# Side-chain swaps in a nanobody against BrxF

The target is BrxF, a P-loop-containing protein of the BREX-3 system from Methylophaga sp., or possibly one domain of it. The site spans its N-terminal strand and adjoining helix, a patch of strands and loops, and the C-terminal tail. All structures and binding outcomes here are computed rather than measured.

Target sequence: MSVLISQPKNIKKELIKSLESGSLRASNLILLAVKETEYQLLATQDNSNNIINLSKDIAGKLLGMSNKERKDNVPKLLASLVEECEGICWLNRIALLFEESLEIDPLKLLKKAARKKPLVVFWSGDIDAFSLSYSKPGRPDYKSYNLSELQDVQVITTYIQGVNE

Starting nanobody: EVQLAESGGGLVEPGGSLRLSCAASGRTSSIFSMGWGRQAPGKQRELVATIRSSGSTNYVDSVKGRFTISRDNAKNTVYLQMNSLKPEDTAVYYCNAIVRRNNYFRYISWGQGTQVTVSS

Structure prediction before any mutation:
Amino acid sequence: MSVLISQPKNIKKELIKSLESGSLRASNLILLAVKETEYQLLATQDNSNNIINLSKDIAGKLLGMSNKERKDNVPKLLASLVEECEGICWLNRIALLFEESLEIDPLKLLKKAARKKPLVVFWSGDIDAFSLSYSKPGRPDYKSYNLSELQDVQVITTYIQGVNE
Amino acid sequence: EVQLAESGGGLVEPGGSLRLSCAASGRTSSIFSMGWGRQAPGKQRELVATIRSSGSTNYVDSVKGRFTISRDNAKNTVYLQMNSLKPEDTAVYYCNAIVRRNNYFRYISWGQGTQVTVSS
Repeated sequence: MSVLISQPKNIKKELIKSLESGSLRASNLILLAVKETEYQLLATQDNSNNIINLSKDIAGKLLGMSNKERKDNVPKLLASLVEECEGICWLNRIALLFEESLEIDPLKLLKKAARKKPLVVFWSGDIDAFSLSYSKPGRPDYKSYNLSELQDVQVITTYIQGVNE
Repeated sequence: EVQLAESGGGLVEPGGSLRLSCAASGRTSSIFSMGWGRQAPGKQRELVATIRSSGSTNYVDSVKGRFTISRDNAKNTVYLQMNSLKPEDTAVYYCNAIVRRNNYFRYISWGQGTQVTVSS
């Protein structure tokens, strides 16, 4: 079951349960489509040293790089940050991965980064009963994933657009 | 588990009507909401309409006033009445159900889809 709709008070329980079952999947990637305050609380209660702010943590290293250099190095920089985590890696501020000029598939990269360690990602995009999306249609950073096709990723959300009552 | 079966798709002329059905089977007493999405050729899948067990509905703007979602609780079946059909409504239409697993979480079940073709 790839998508779990949780009440806010139960996110931690569902997260722990998903991490315990993650060894049966191709990756240990969990996407949290929750309020940012809910994500931050869980991450800091776990281990604040394992919180990666991707945009902030790699911005200086990307200065002066061409688009080709960024395409080659962003995956390596992410992998290095994840390797330094002791236990669960907590990732936020992933907007960089969706930049058109970077020419990468954000979800494929995140799945690869999660192969050896649990990676919990704050998902700031939208979710409805059929799709998980970042940005809006027509924008250069727009990306949409069909939820029924996300077989090796666990999504935990507190809301589904069109059903929020 | 909940299984979903769509029916009612077909070929229709512009301006015509179709009624889609989605029958739920299995642990249907736990269904919280049902809905419809669609995927046109070469397009991304989009939400079309939802209906909660309370009867509350939502529609995407492009179908408001033309499509009506309704539910028969006794049969655990949701319907999509599609009127004033346009060629741009051509798509595979998918049913979904949001199902309560227990007091703590819900999950989503999806149907196999039914083809709707609107052509002159």

Numbering is sequential along each chain, not Kabat or IMGT. At the start, the binder's CDR3 runs along the target's N-terminal strand, its framework covers target F130, and CDR2 meets the tail. Each trial swaps binder residues in the baseline, meaning the best design so far.

## Trial 1: R101G

The model's verdict on R101G is severely impaired binding. R101, in CDR3, only grazes target M1, yet the glycine variant has no reliable docked structure. That faint contact doesn't explain the loss; glycine may make the loop too flexible. R101 stays.

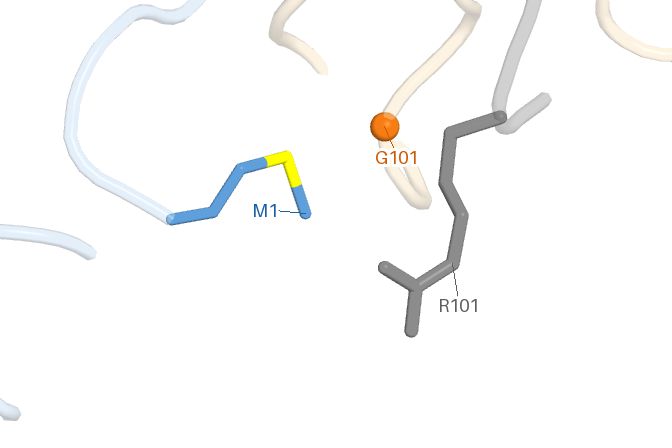
R101G overlaid on the earlier pose near target M1, with the old side chain gray, the new one orange and target residues blue. These views use one predicted model apiece and draw its polar contacts as dashes; the text counts only contacts that most of the models share.

## Trial 2: S56Q + Y107I

Once S56Q + Y107I is introduced, the predicted interaction strengthens greatly. Position 56, in CDR2, makes no consistent target contact with either residue. In CDR3, I107 rests against target M1 just as tyrosine did, while binder L47 loses target D128. These contacts don't account for the gain, and this trial alone can't apportion it. Both swaps enter the baseline.

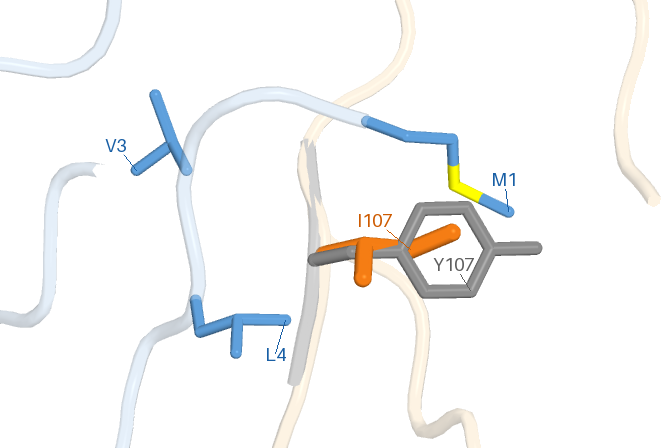
Y107I beside target M1, V3 and L4.

## Trial 3: I107Y

The I107Y variant is predicted to perform far worse than the baseline. Tyrosine still touches target M1 and binder L47 regains target D128, but binder R45 loses a salt bridge to target E149. Since Q56 is still present, this reversal isolates the benefit of isoleucine. An aliphatic side chain may fit the target's greasy N-terminus better than a rigid phenol. I107 stays.

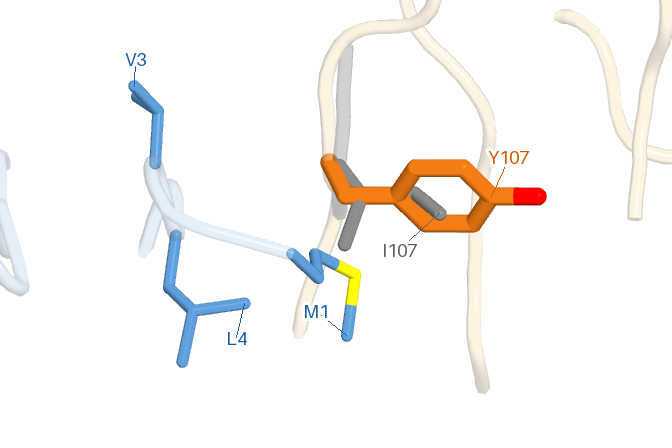
I107Y next to target M1, V3 and L4.

## Trial 4: I98W + I108F

I98W + I108F is expected to weaken binding drastically. Both CDR3 isoleucines make hydrophobic contacts: I98 with target I5, I160 and V163, and I108 with target V3 and I5. With the aromatics, the model cannot place the binder convincingly. Crowding is plausible, though either swap could be responsible. Neither is kept.

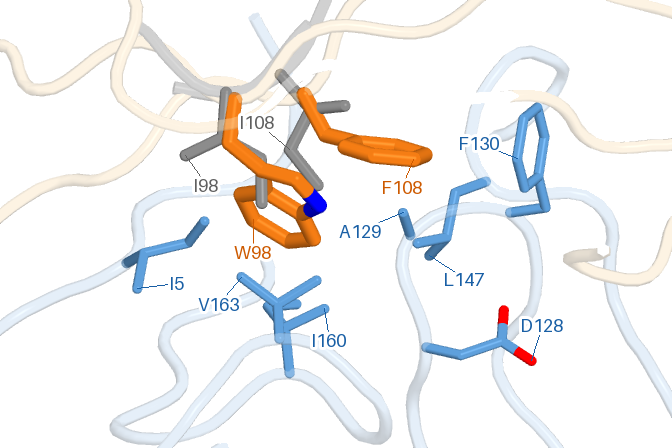
I98W + I108F overlaid on the earlier pose, among target I5, F130, I160 and V163.

## Trial 5: I108T

The predicted affinity with I108T trails the baseline's by a wide margin. I108 lay against target V3 and I5, whereas the threonine variant yields no trustworthy complex. Threonine keeps the beta branch but is shorter and polar, so it probably covers this hydrophobic surface poorly. I108 stays.

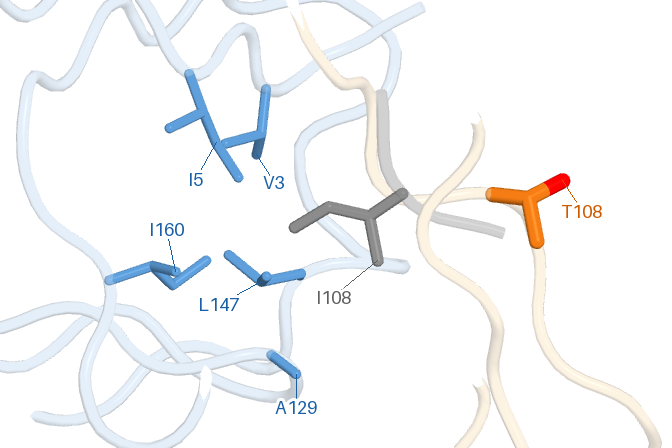
I108T with target V3, I5, A129, L147 and I160.

## Trial 6: Y104N + R106S

For Y104N + R106S, the model reports improved binding. N104 inherits tyrosine's contact with target N10, and S106 keeps both the packing and the backbone hydrogen bond with target I5. Binder L47 picks up target D128, binder I108 trades target V3 for A129, and binder F32 leaves target V163.

Smaller side chains may let CDR3 settle more comfortably, but neither swap can be credited alone. Both are carried forward.

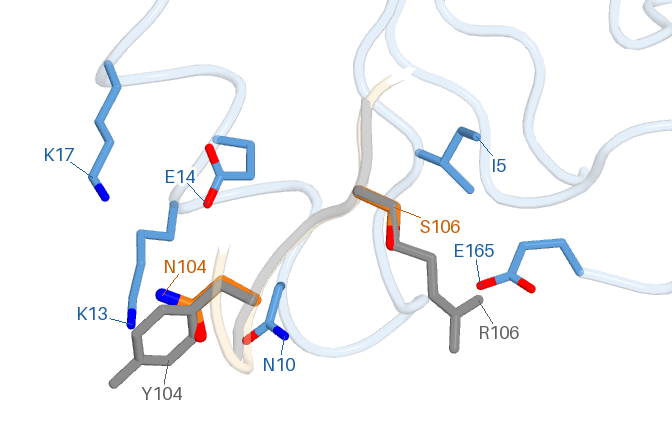
Y104N + R106S near target I5, N10 and E14.

## Trial 7: F105W

With F105W in place, the modelled interaction weakens sharply. F105, in CDR3, contacts target M1, L4 and E14. Tryptophan gives up M1 and adds a hydrogen bond to E14, while binder N104 gains hydrogen bonds to target Q7 and N10. The extra bonds don't rescue it, perhaps because the indole is too bulky between strand and helix. The baseline is unchanged.

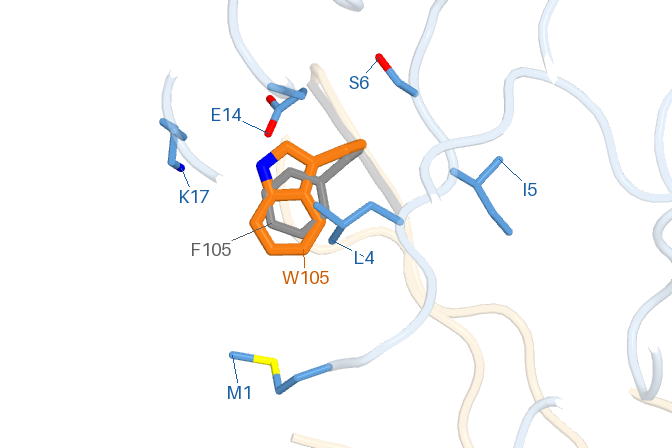
F105W among target M1, L4 and E14.

## Trial 8: N104D + F105N

In the prediction, N104D + F105N performs about on par with the baseline. D104 stays against target N10, now hydrogen bonding to it and pairing backbones with target Q7. N105 loses target M1, retains L4 and E14, and hydrogen bonds to E14. The ring at 105 looks dispensable, although the swaps could be offsetting each other. Neither is adopted.

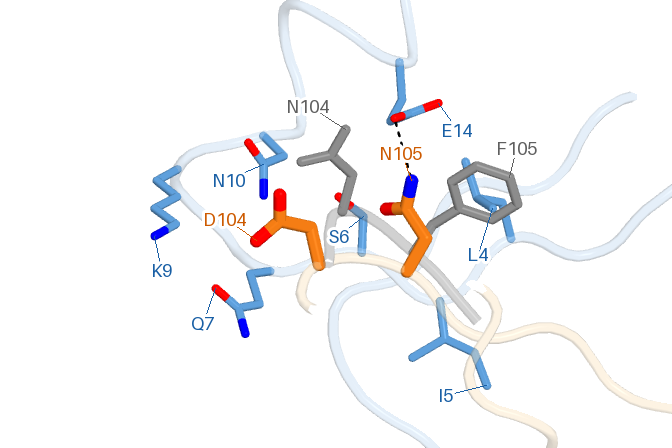
N104D + F105N with target L4, Q7, N10 and E14.

## Trial 9: F105T

F105T is expected to improve binding. Threonine keeps the contacts with target L4 and E14 but lets go of M1. Binder N104 gains a backbone hydrogen bond to target Q7, and binder I108 loses target A129.

The Q7 bond also appeared with tryptophan, so it can't be the whole explanation. More likely, a compact residue suits this partly polar spot, and beta branching may favor an extended backbone. T105 joins the baseline.

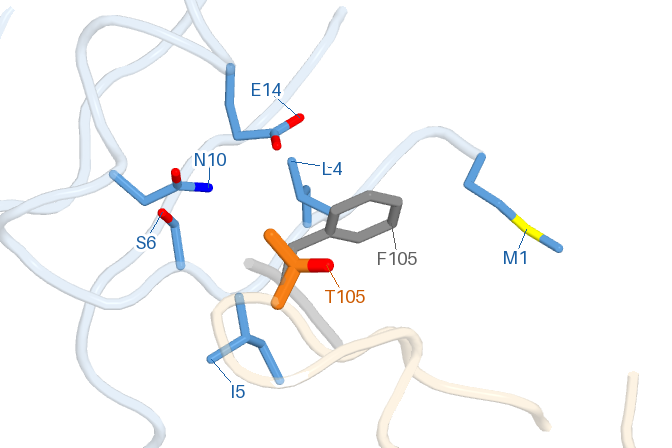
F105T beside target M1, L4 and E14.

## Trial 10: I108T

On this updated baseline, the computed affinity with I108T falls far short. Threonine leaves target I5 for V3, packing there and hydrogen bonding to its backbone. Binder W110 also reaches V3, and binder Q39 bonds to target N146. The new polar contacts apparently can't replace hydrophobic packing on I5, so I108 stays.

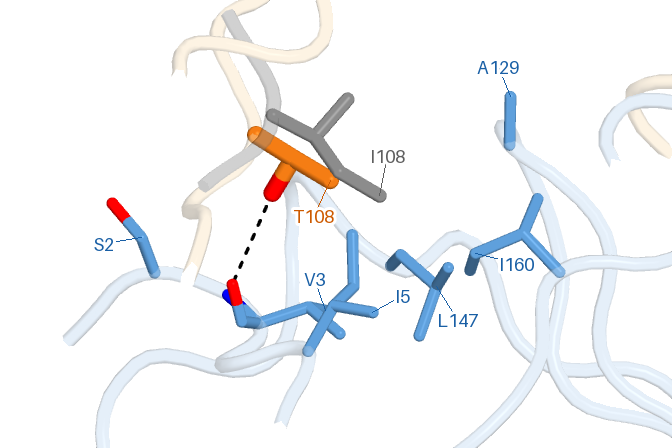
I108T near target S2, V3 and I5.

## Trial 11: I98Y + N104Y

The model's reading of I98Y + N104Y is badly impaired binding. In the baseline, I98 connects target I5 with I160 and V163, while N104 meets target Q7 and N10. The variant finds no dependable binding geometry. Earlier designs docked with Y104, so suspicion falls on the ring at 98, though it isn't tested alone. Both swaps are dropped.

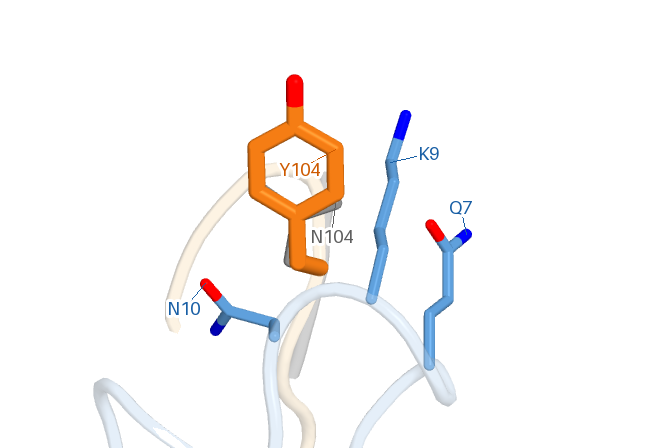
N104Y with target Q7, K9 and N10.

## Trial 12: I107M

After I107M, the predicted interaction persists essentially unaltered. In this baseline I107 only brushes target V3 and L4, while the longer methionine reaches target M1. Tyrosine touched M1 too, so that contact seems to matter less than having an aliphatic side chain. I107 is retained.

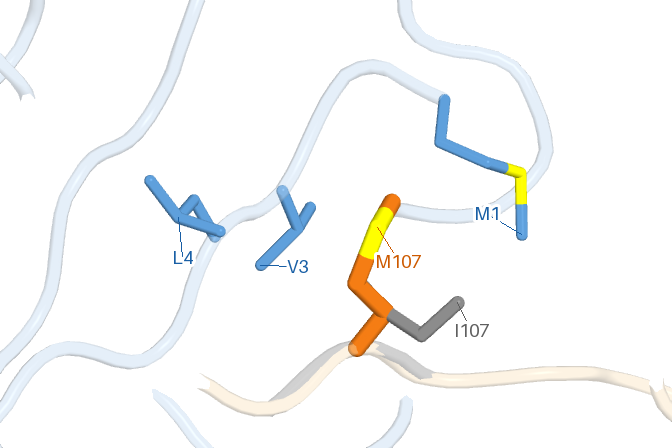
I107M alongside target M1, V3 and L4.

## Trial 13: S106V + I108V

The S106V + I108V variant is modelled as performing much worse than the baseline. V106 preserves serine's contacts with target I5. V108 leaves I5, packs against target A129 and L147, and pairs backbones with target V3. Binder R45 also loses its bonds to target S148 and E149. This suggests a shifted binder, which can't be pinned on either swap alone. Neither is kept.

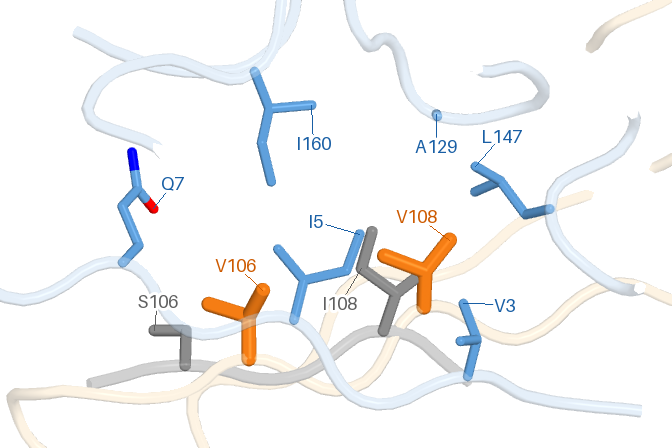
S106V + I108V among target V3, I5, A129 and L147.

## Trial 14: I107L

I107L is expected to leave binding roughly as is. Leucine makes fuller contact with target L4, which isoleucine only skims, along with V3. With isoleucine, methionine and leucine comparable, the exact aliphatic shape seems unimportant here. The baseline keeps I107.

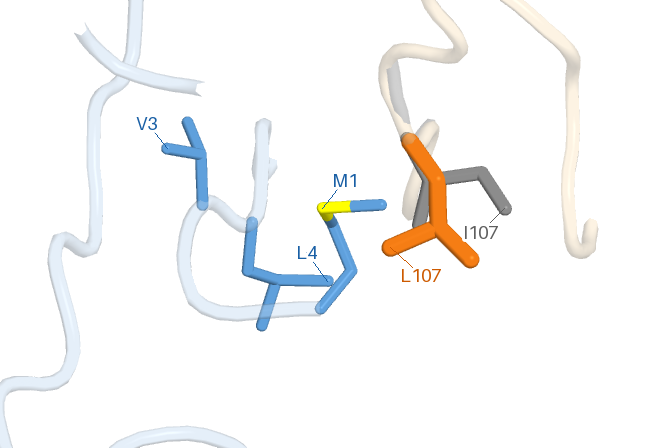
I107L against target M1, V3 and L4.

## Trial 15: I108V

The affinity predicted for I108V lags far behind the baseline's. Valine contacts target V3 instead of I5, binder W110 also picks up V3, and binder L47 loses target D128. Valine is nonpolar and just one carbon shorter, so hydrophobicity alone isn't enough: isoleucine's reach to I5 probably matters. I108 stays.

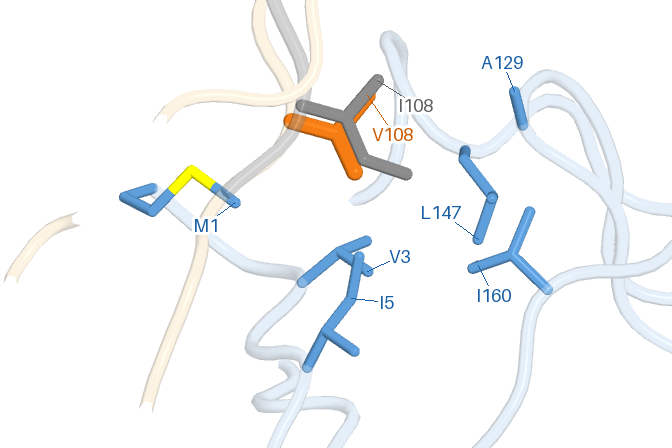
I108V with target V3, I5, A129 and L147.

## Trial 16: S33R

The model returns impaired binding for S33R. S33, in CDR1, hardly meets target V163, whereas arginine hydrogen bonds to the backbone of target I160 and Q161. Meanwhile, binder T50 loses its bond to target G162, and binder I98 loses target I5 and V163. Arginine seems to rearrange the tail at the expense of existing packing. S33 stays.

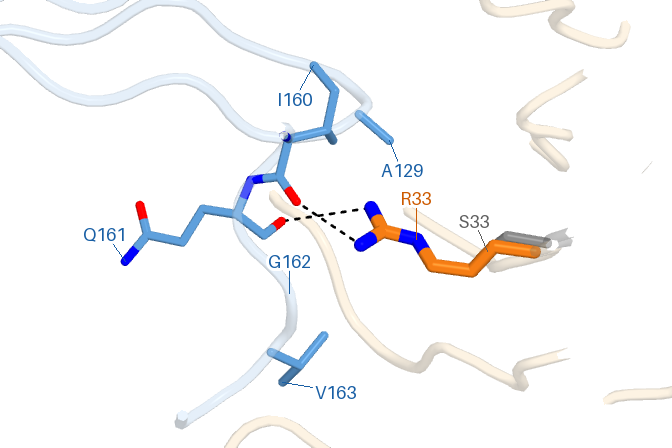
S33R near target I160, Q161, G162 and V163.

## The resulting design

The best design comes from trial 9 and carries S56Q + Y104N + F105T + R106S + Y107I. It is predicted to bind far better than the start, with a confidently modelled interface.

Final sequence: EVQLAESGGGLVEPGGSLRLSCAASGRTSSIFSMGWGRQAPGKQRELVATIRSSGQTNYVDSVKGRFTISRDNAKNTVYLQMNSLKPEDTAVYYCNAIVRRNNNTSIISWGQGTQVTVSS

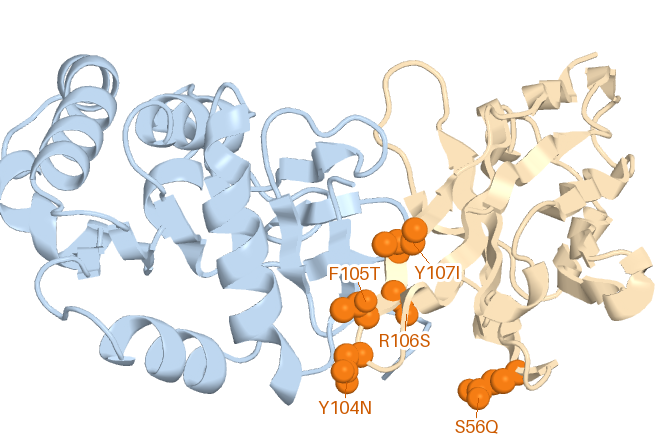
The whole final complex, with the target pale blue, the binder pale orange and side chains that differ from the start as orange spheres.

## What this target wants from a binder

The predictions favor a CDR3 that pairs its backbone with target I5 and Q7, anchored by isoleucines at 98 and 108. I98 joins target I5 to I160 and V163, and I108 also covers I5. Position 107 prefers an aliphatic residue (isoleucine, leucine or methionine), and 105 a compact one, with threonine the best tried. Small polar residues suit 104 and 106, though their benefit was only seen together.

Other contacts were never swapped, so their support is structural only. Binder R45, L47, Y94, N96 and W110 surround target F130, R45 bonds to target S148 and E149, and binder T50 and N58 hold the backbone of target G162.

The predictions argue against shortening 108, and against glycine at 101, tryptophan at 105, tyrosine at 107 and arginine at 33. Aromatics at 98 or 108 also look risky, though they were tried only in combinations. Above all, they favor keeping the hydrophobic packing around target I5 over adding hydrogen bonds at its expense.